The target is an antitoxin Xre/MbcA/ParS-like toxin-binding domain-containing protein.

Target sequence: MLAEVLRDHGYTAYRVRLRSLLDIPESATDFEIHTRITQGFPAARLMQLTEAGVVTPLERDQIIPLRTLKSRIERDQPLTVEESDRFFRAAHITAMAEAVFGDREKARRWLSKPKERFSGLTPMQMLTTQQGTAQVEEMLLQIVEGLAL

Starting nanobody, numbered sequentially along the chain: EVQLVESGGGVVQPGGSLRLSCAASGFTLSSNNMYWYRQAAGIERELIASILFFGGTAYVDSVKGRFTISRDNSENTMYLQMNSLRAEDTGLYYCAKLVTLTFWEWYFAVPGEYVWGQGTLVTVSS

Folding the sequences together gives this model.
Amino acid sequence: MLAEVLRDHGYTAYRVRLRSLLDIPESATDFEIHTRITQGFPAARLMQLTEAGVVTPLERDQIIPLRTLKSRIERDQPLTVEESDRFFRAAHITAMAEAVFGDREKARRWLSKPKERFSGLTPMQMLTTQQGTAQVEEMLLQIVEGLAL
Amino acid sequence: EVQLVESGGGVVQPGGSLRLSCAASGFTLSSNNMYWYRQAAGIERELIASILFFGGTAYVDSVKGRFTISRDNSENTMYLQMNSLRAEDTGLYYCAKLVTLTFWEWYFAVPGEYVWGQGTLVTVSS
């Protein structure tokens, strides 16, 4: 019962959202995602998401400074691998939180509020490292578990 | 190594009270969702109470108002206070933790696994 509820909750929404944010196929493997990060995501895509209000200016600044982003776009250059990895982590956690909460507004509020577990950092601030990202994933999965009740 | 050890079971008259304990080791209890299950003879284990990592609690209708789940972070221990006990509350009581799924396990809908204690027997009889 509990395991079945956890299985059914939100994973389709995550896959669709990740495709929408980064154009990653819903069936993508870890290796396919690695390849796309290494190739670099389009710089214009990040700007489009920021202008649409999907990515906040603070979140964008965690990925790439605005002046640098404009330069990449002007020169028709993709994001670097490091910038693309940060972009992926932000998109990944955003899609996961939206799938977990079933509500984009609730997910955004949760992602932006400090957590005692993170010593006062927000979930978005934890995404500067892979280790911090894994801790946010763990917390979201514990929330999913609790919703099954 | 993650371990759960229940204690506090015993024989009690109807209307009586017992407090069960679940001592956890190998993880921080207050950072995890924790559960109490019970199992009457010949029946599958039944979830009866939960305490979520942020402190929220929930109970099935049959124990609501009679049972209270709590925890003591300094002792890494969860409790179940059982009041107004009835004959139908007789059974083996387990504390449990779900092994937290990884992202990929969630993504591929892998079934969750429980970590169980050994159980503590509660007998309600006149």

All structures and effects on binding described here are computed predictions, not measurements.

## Mutant 1

Q: Do F53G and W104R together strengthen the nanobody's binding to the target?

A: No, predicted binding stays about the same, so the starting design remains the running best. In CDR2, F53 lies against the target's R117, M139, Q142 and I143. Glycine gives up those contacts, though the neighboring F54 now reaches I143. In CDR3, W104 rests on the target's D30, and arginine forms a salt bridge there, while the binder's A109 loses touch with the target's R7. The gains may offset the losses, but the pairing hides what each edit does alone.

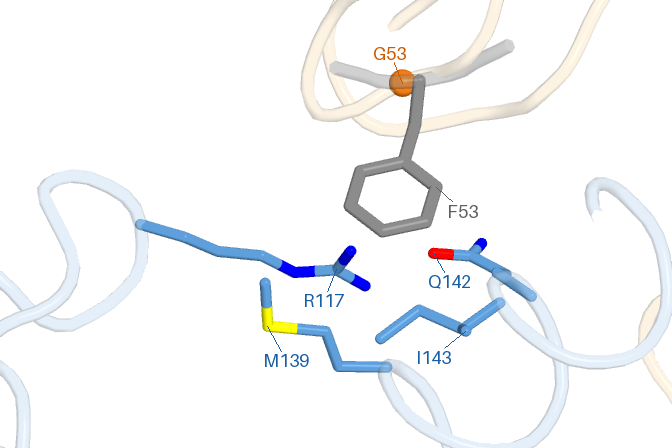
F53G beside the target's R117, M139, Q142 and I143, with the old side chain gray, the new residue orange and the target's residues blue. The close-ups each come from a single predicted structure, whose polar contacts are dashed; only those that persist from model to model count as bonds in the text.

## Mutant 2

Q: If we swap in Y114L, does the binder hold onto the target any differently?

A: Yes, its hold is predicted to weaken. Y114, in CDR3, has no consistent contact with the target, yet the leucine mutant cannot be placed reliably. The contacts do not explain this; the tyrosine may help support the loop's shape.

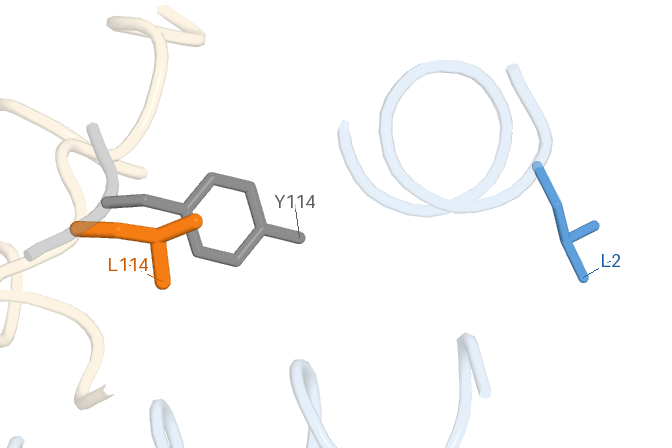
Y114L, shown with the target's L2.

## Mutant 3

Q: Does F53D retain, exceed or fall short of the binding of the running best?

A: It falls short in the prediction, and its bound position is uncertain. The F53 ring covers the target's hydrophobic M139 and I143, along with R117 and Q142. Aspartate might seem a partner for R117, but burying a short, charged side chain on this patch is probably costly.

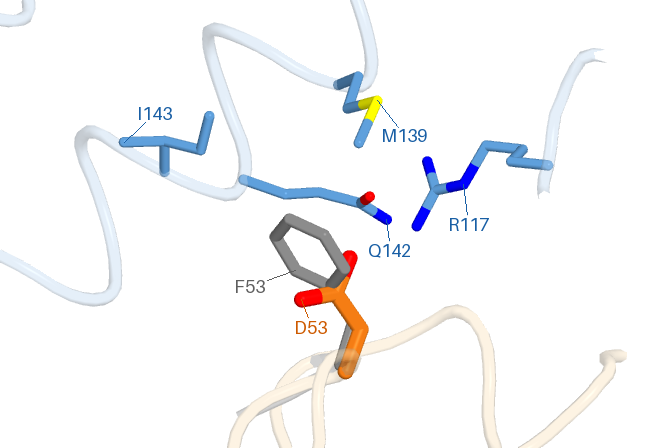
F53D laid onto the running best's pose, near the target's R117, M139, Q142 and I143.

## Mutant 4

Q: Would W106T bind the target more weakly than the running best, or more strongly?

A: More weakly, by prediction. W106, in CDR3, spans the target's G10, M96 and L141, a nonpolar surface where glycine leaves room for a ring. No dependable complex emerges with threonine, which is probably too short to cover that surface.

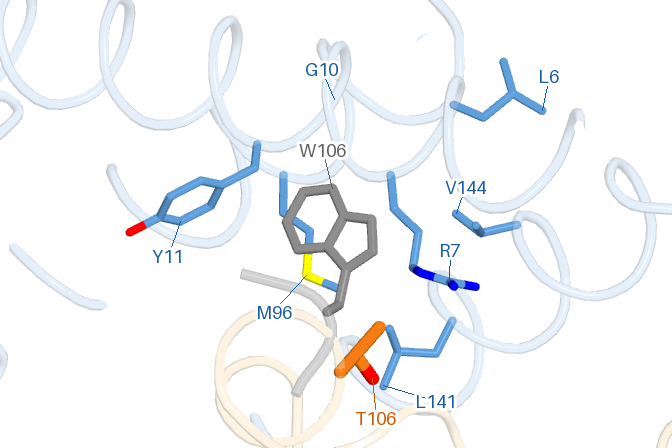
W106T among target residues including R7, G10, M96 and L141.

## Mutant 5

Q: Is F53R worth synthesizing if the goal is tighter binding?

A: No, it is expected to bind worse, and it finds no convincing position on the target. Arginine replaces the ring that covers the target's M139 and I143 and would bring a positive charge near R117. Since aspartate also does poorly, this patch seems to disfavor either charge.

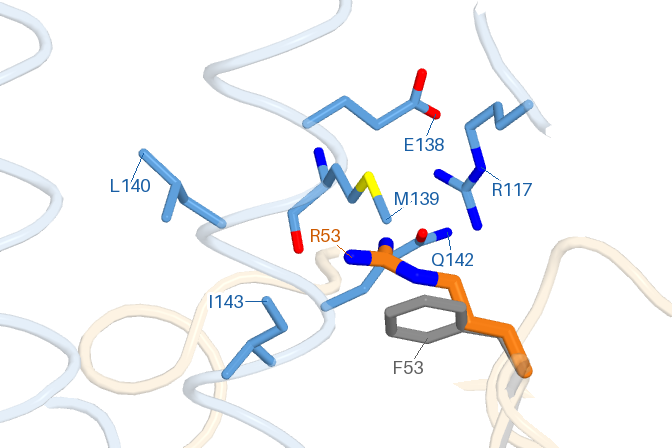
F53R overlaid on the running best's pose, with target residues including R117, M139 and I143.

## Mutant 6

Q: Do W104N and A109Y together strengthen binding?

A: No, computed binding gets weaker, and the arrangement of the complex is unclear. In CDR3, W104 leans on the target's D30 and A109 on its R7. Asparagine offers less surface than tryptophan, while tyrosine may crowd a spot that fits alanine. Either edit, or both, could be responsible.

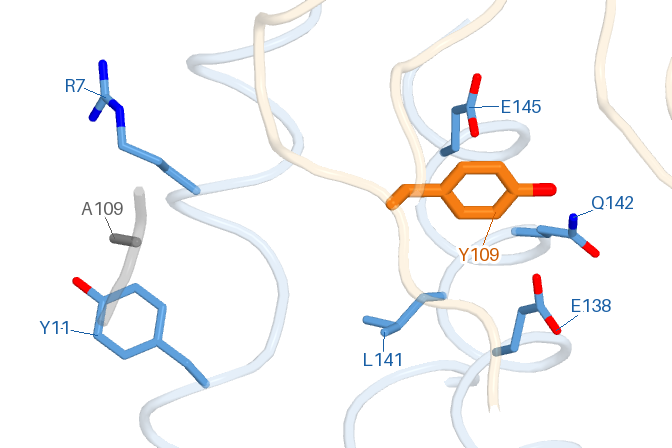
A109Y laid onto the running best's pose, with target residues including R7, Y11, L141 and E145.

## Mutant 7

Q: With F53H and F103P swapped in, does the binder hold on any differently?

A: Yes, it is predicted to lose some of its hold, and it has no well-defined placement. Histidine puts a smaller, more polar ring where F53 meets the target's M139 and I143. Proline removes the CDR3 ring that sits against the target's Y14, H92 and M96, and may also bend the loop. The two effects cannot be separated here.

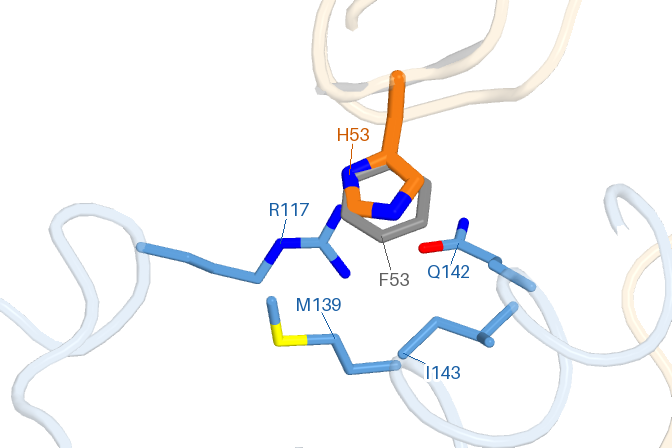
F53H superimposed on the running best's pose, beside the target's R117, M139, Q142 and I143.

## Mutant 8

Q: Does F103D match, exceed or fall short of the running best's binding?

A: Its predicted binding falls short, with no trustworthy bound structure. The target's Y14, H92 and M96 offer F103 two rings and a flexible nonpolar chain, all good partners for phenylalanine. Aspartate probably loses that packing and pays to shed water from its charge.

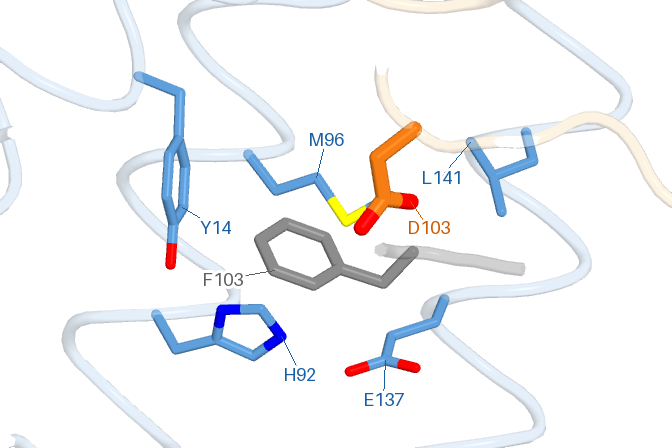
F103D laid onto the running best's pose, near the target's Y14, H92, M96, E137 and L141.

## Mutant 9

Q: Would Y35I with F103R bind more weakly or more strongly?

A: More weakly, the prediction suggests, and the binder's position is left in doubt. Y35, in CDR1, hydrogen-bonds to the target's E145 and lies against E145 and L149. An isoleucine side chain cannot make that bond, and arginine puts a charge where F103 meets the target's Y14, H92 and M96. Either change could account for the loss.

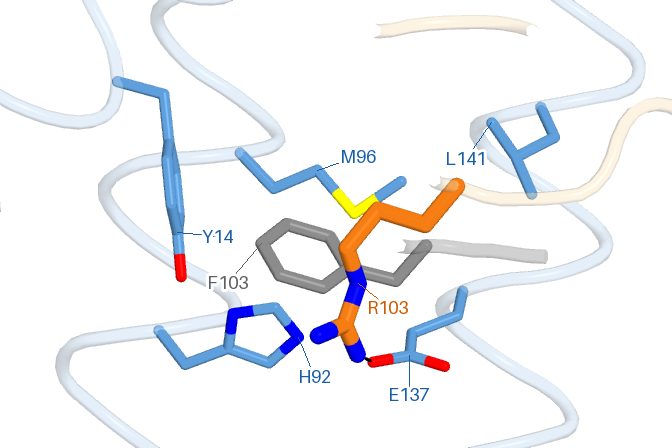
F103R with the target's Y14, H92, M96, E137 and L141.

## Mutant 10

Q: Is S31Y worth making for tighter binding?

A: Yes, it is predicted to bind better, and it becomes the running best. The backbone of S31, in CDR1, hydrogen-bonds to the target's R117 and Q142. Tyrosine keeps both bonds and adds packing against R117. Aromatic rings pair well with arginine's flat, charged end, which plausibly explains the gain.

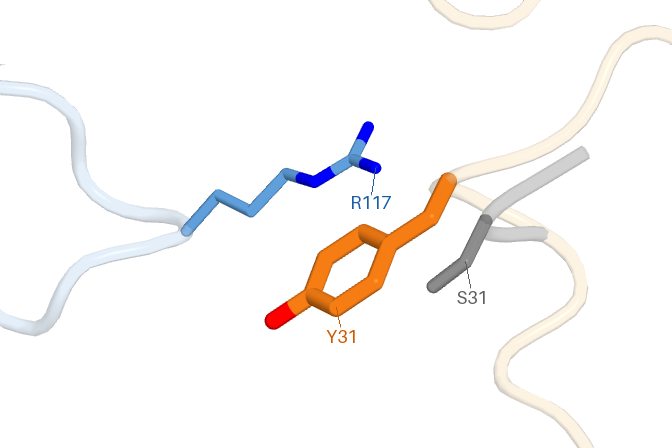
S31Y beside the target's R117.

## Mutant 11

Q: Does adding W106Y strengthen binding?

A: Yes, modelled binding strengthens, and the running best now carries S31Y and W106Y. Before the edit, W106 touches the target's R7, G10, M96 and L141. Tyrosine keeps R7 and L141, trades G10 and M96 for V144, and hydrogen-bonds to R7 through its own backbone. The binder's F103 and F108 also gain contact with the target's Y11. A smaller ring may let CDR3 settle more closely while still supplying the surface that threonine lacks.

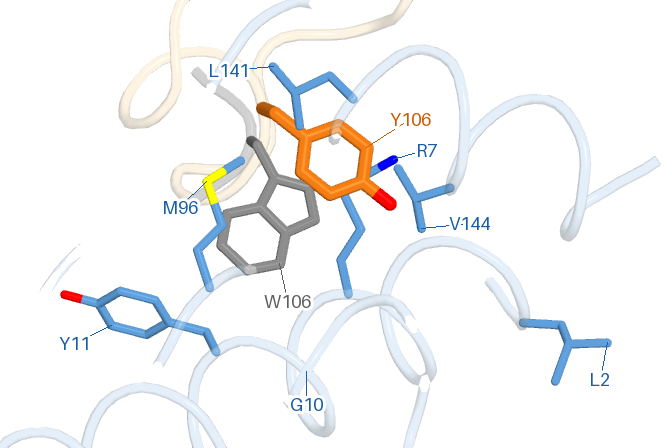
W106Y among target residues including R7, Y11, L141 and V144.

## Mutant 12

Q: If we swap in L52R and L98V, does the binder's hold change?

A: Yes, it is predicted to hold on far worse. In CDR2, R52 keeps leucine's contact with the target's G146 and adds a hydrogen bond to that residue's backbone. In CDR3, V98 touches the target's E145 as L98 does. These contacts do not explain so large a drop. A partly buried charge at 52 or looser packing at 98 might, but neither edit is tried alone.

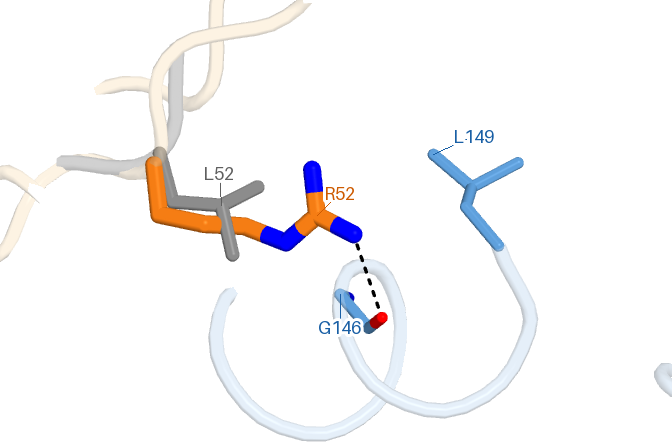
L52R near the target's G146 and L149.

## Mutant 13

Q: Does F103H retain, exceed or fall short of the running best's binding?

A: It is computed to fall short. F103 nestles among the target's Y11, Y14, H92 and M96, whereas histidine only grazes D30. The binder shifts: its W104 takes over Y14 and M96, its N32 gains a hydrogen bond to the target's Q142, and its Y106 loses the target's R7 and L141. This site appears to prefer a nonpolar ring to a polar one.

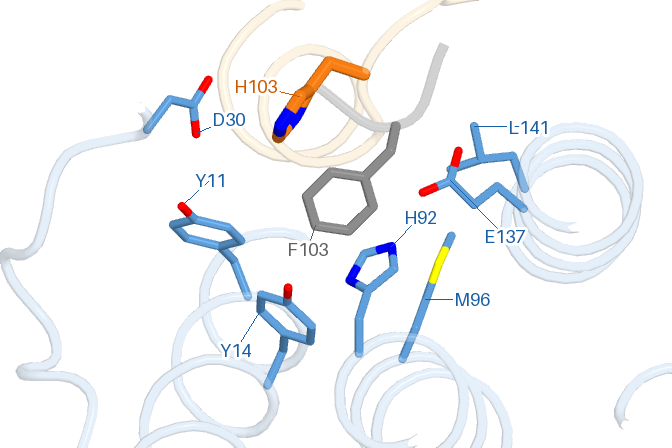
F103H with target residues including Y11, Y14, D30, H92 and M96.

## Mutant 14

Q: Would F53H with Y106F bind more weakly than the running best, or more strongly?

A: Far more weakly, by prediction. H53 keeps the target's Q142 and I143 but loses M139. F106 still lies against the target's R7, L141 and V144, but its hydrogen bond to R7 is gone. That bond comes from the backbone, so removing tyrosine's hydroxyl could affect it only indirectly. Both mutants containing F53H fare badly, which casts suspicion on histidine without isolating it.

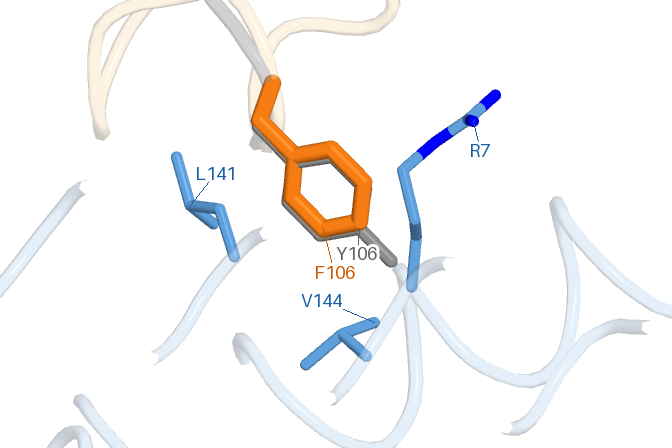
Y106F beside the target's R7, L141 and V144.

## Mutant 15

Q: Is T102Y worth synthesizing for tighter binding?

A: No, it is expected to bind worse. T102, in CDR3, only brushes the target's L141, and tyrosine finds no lasting contact despite its size. The backbone hydrogen bond from the binder's Y106 to the target's R7 also disappears. The added bulk may disturb the loop while giving nothing back.

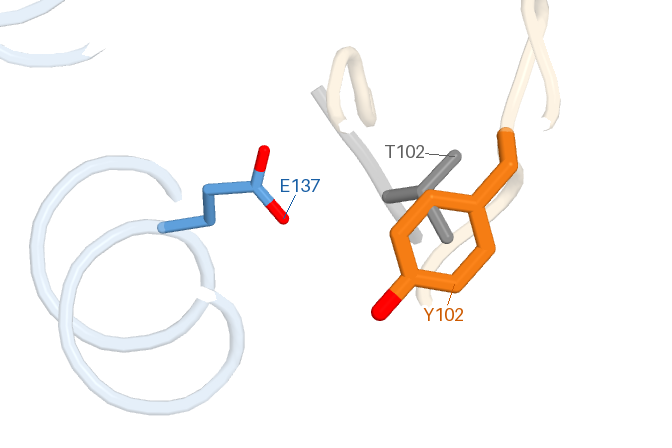
T102Y near the target's E137, with the earlier binder laid onto the new pose.

## Mutant 16

Q: Do T100P and A109G together strengthen binding?

A: Yes, predicted binding strengthens, and both CDR3 edits join the running best. Locally, little changes: P100 rests on the target's E138 as threonine does, and G109, like alanine, only skims R7. Elsewhere, the binder's N32 and the backbone of Y31 gain hydrogen bonds to the target's Q142, while backbone bonds from N33 to Q142 and from Y106 to R7 are lost. That R7 bond therefore seems dispensable. Proline's rigidity or glycine's freedom may favor a better loop shape, but neither edit can be credited alone.

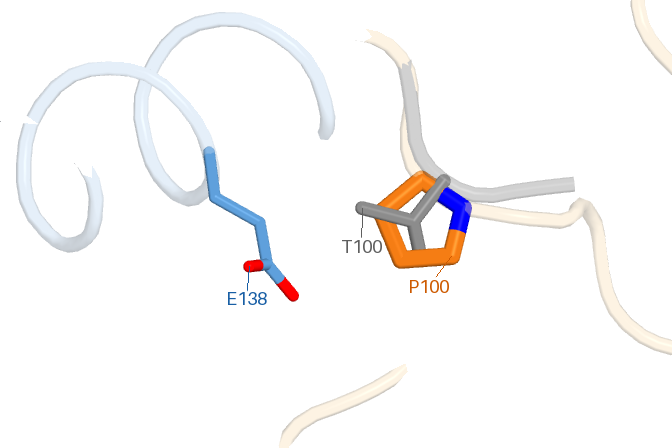
T100P beside the target's E138.

## The design and its interface

The best design overall carries S31Y, T100P, W106Y and A109G, and is predicted to bind far better than the start, with a confidently modelled interface.

Its sequence: EVQLVESGGGVVQPGGSLRLSCAASGFTLSYNNMYWYRQAAGIERELIASILFFGGTAYVDSVKGRFTISRDNSENTMYLQMNSLRAEDTGLYYCAKLVPLTFWEYYFGVPGEYVWGQGTLVTVSS

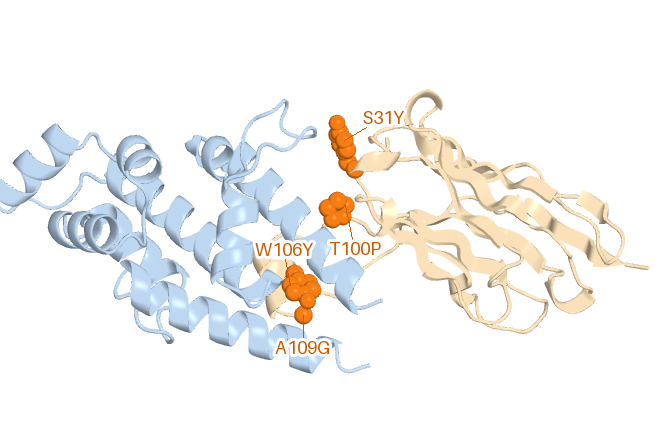
The whole final complex, with the target pale blue, the binder pale orange and the side chains that differ from the start as orange spheres.

The predictions favor a binder that lays aromatic side chains on this target's helices. Phenylalanine suits position 103, against the target's Y11, Y14, H92, M96 and E137, and position 53, against M139, Q142 and I143. At 106, tyrosine is preferred to tryptophan or threonine and covers the target's R7, L141 and V144. The binder's W104 and Y107 extend this surface, both meeting the target's Y11 and reaching D30 and R7 respectively.

CDR1 supplies the hydrogen bonds: Y31, N32 and N33 engage the target's Q142, and N33 and Y35 engage E145. Y31 also bonds to the target's loop residue R117 and lies against it. The binder's L52, L98 and P100 add uncharged packing on the target's G146, E145 and E138 respectively, with P100 favored in combination with G109.

The predictions argue against a charge at 53, a charged or polar side chain at 103, a short one at 106, a bulky ring at 102 and leucine at 114. The steepest losses in predicted binding come from L52R with L98V and from F53H with Y106F, even though both pairs keep most of their contacts.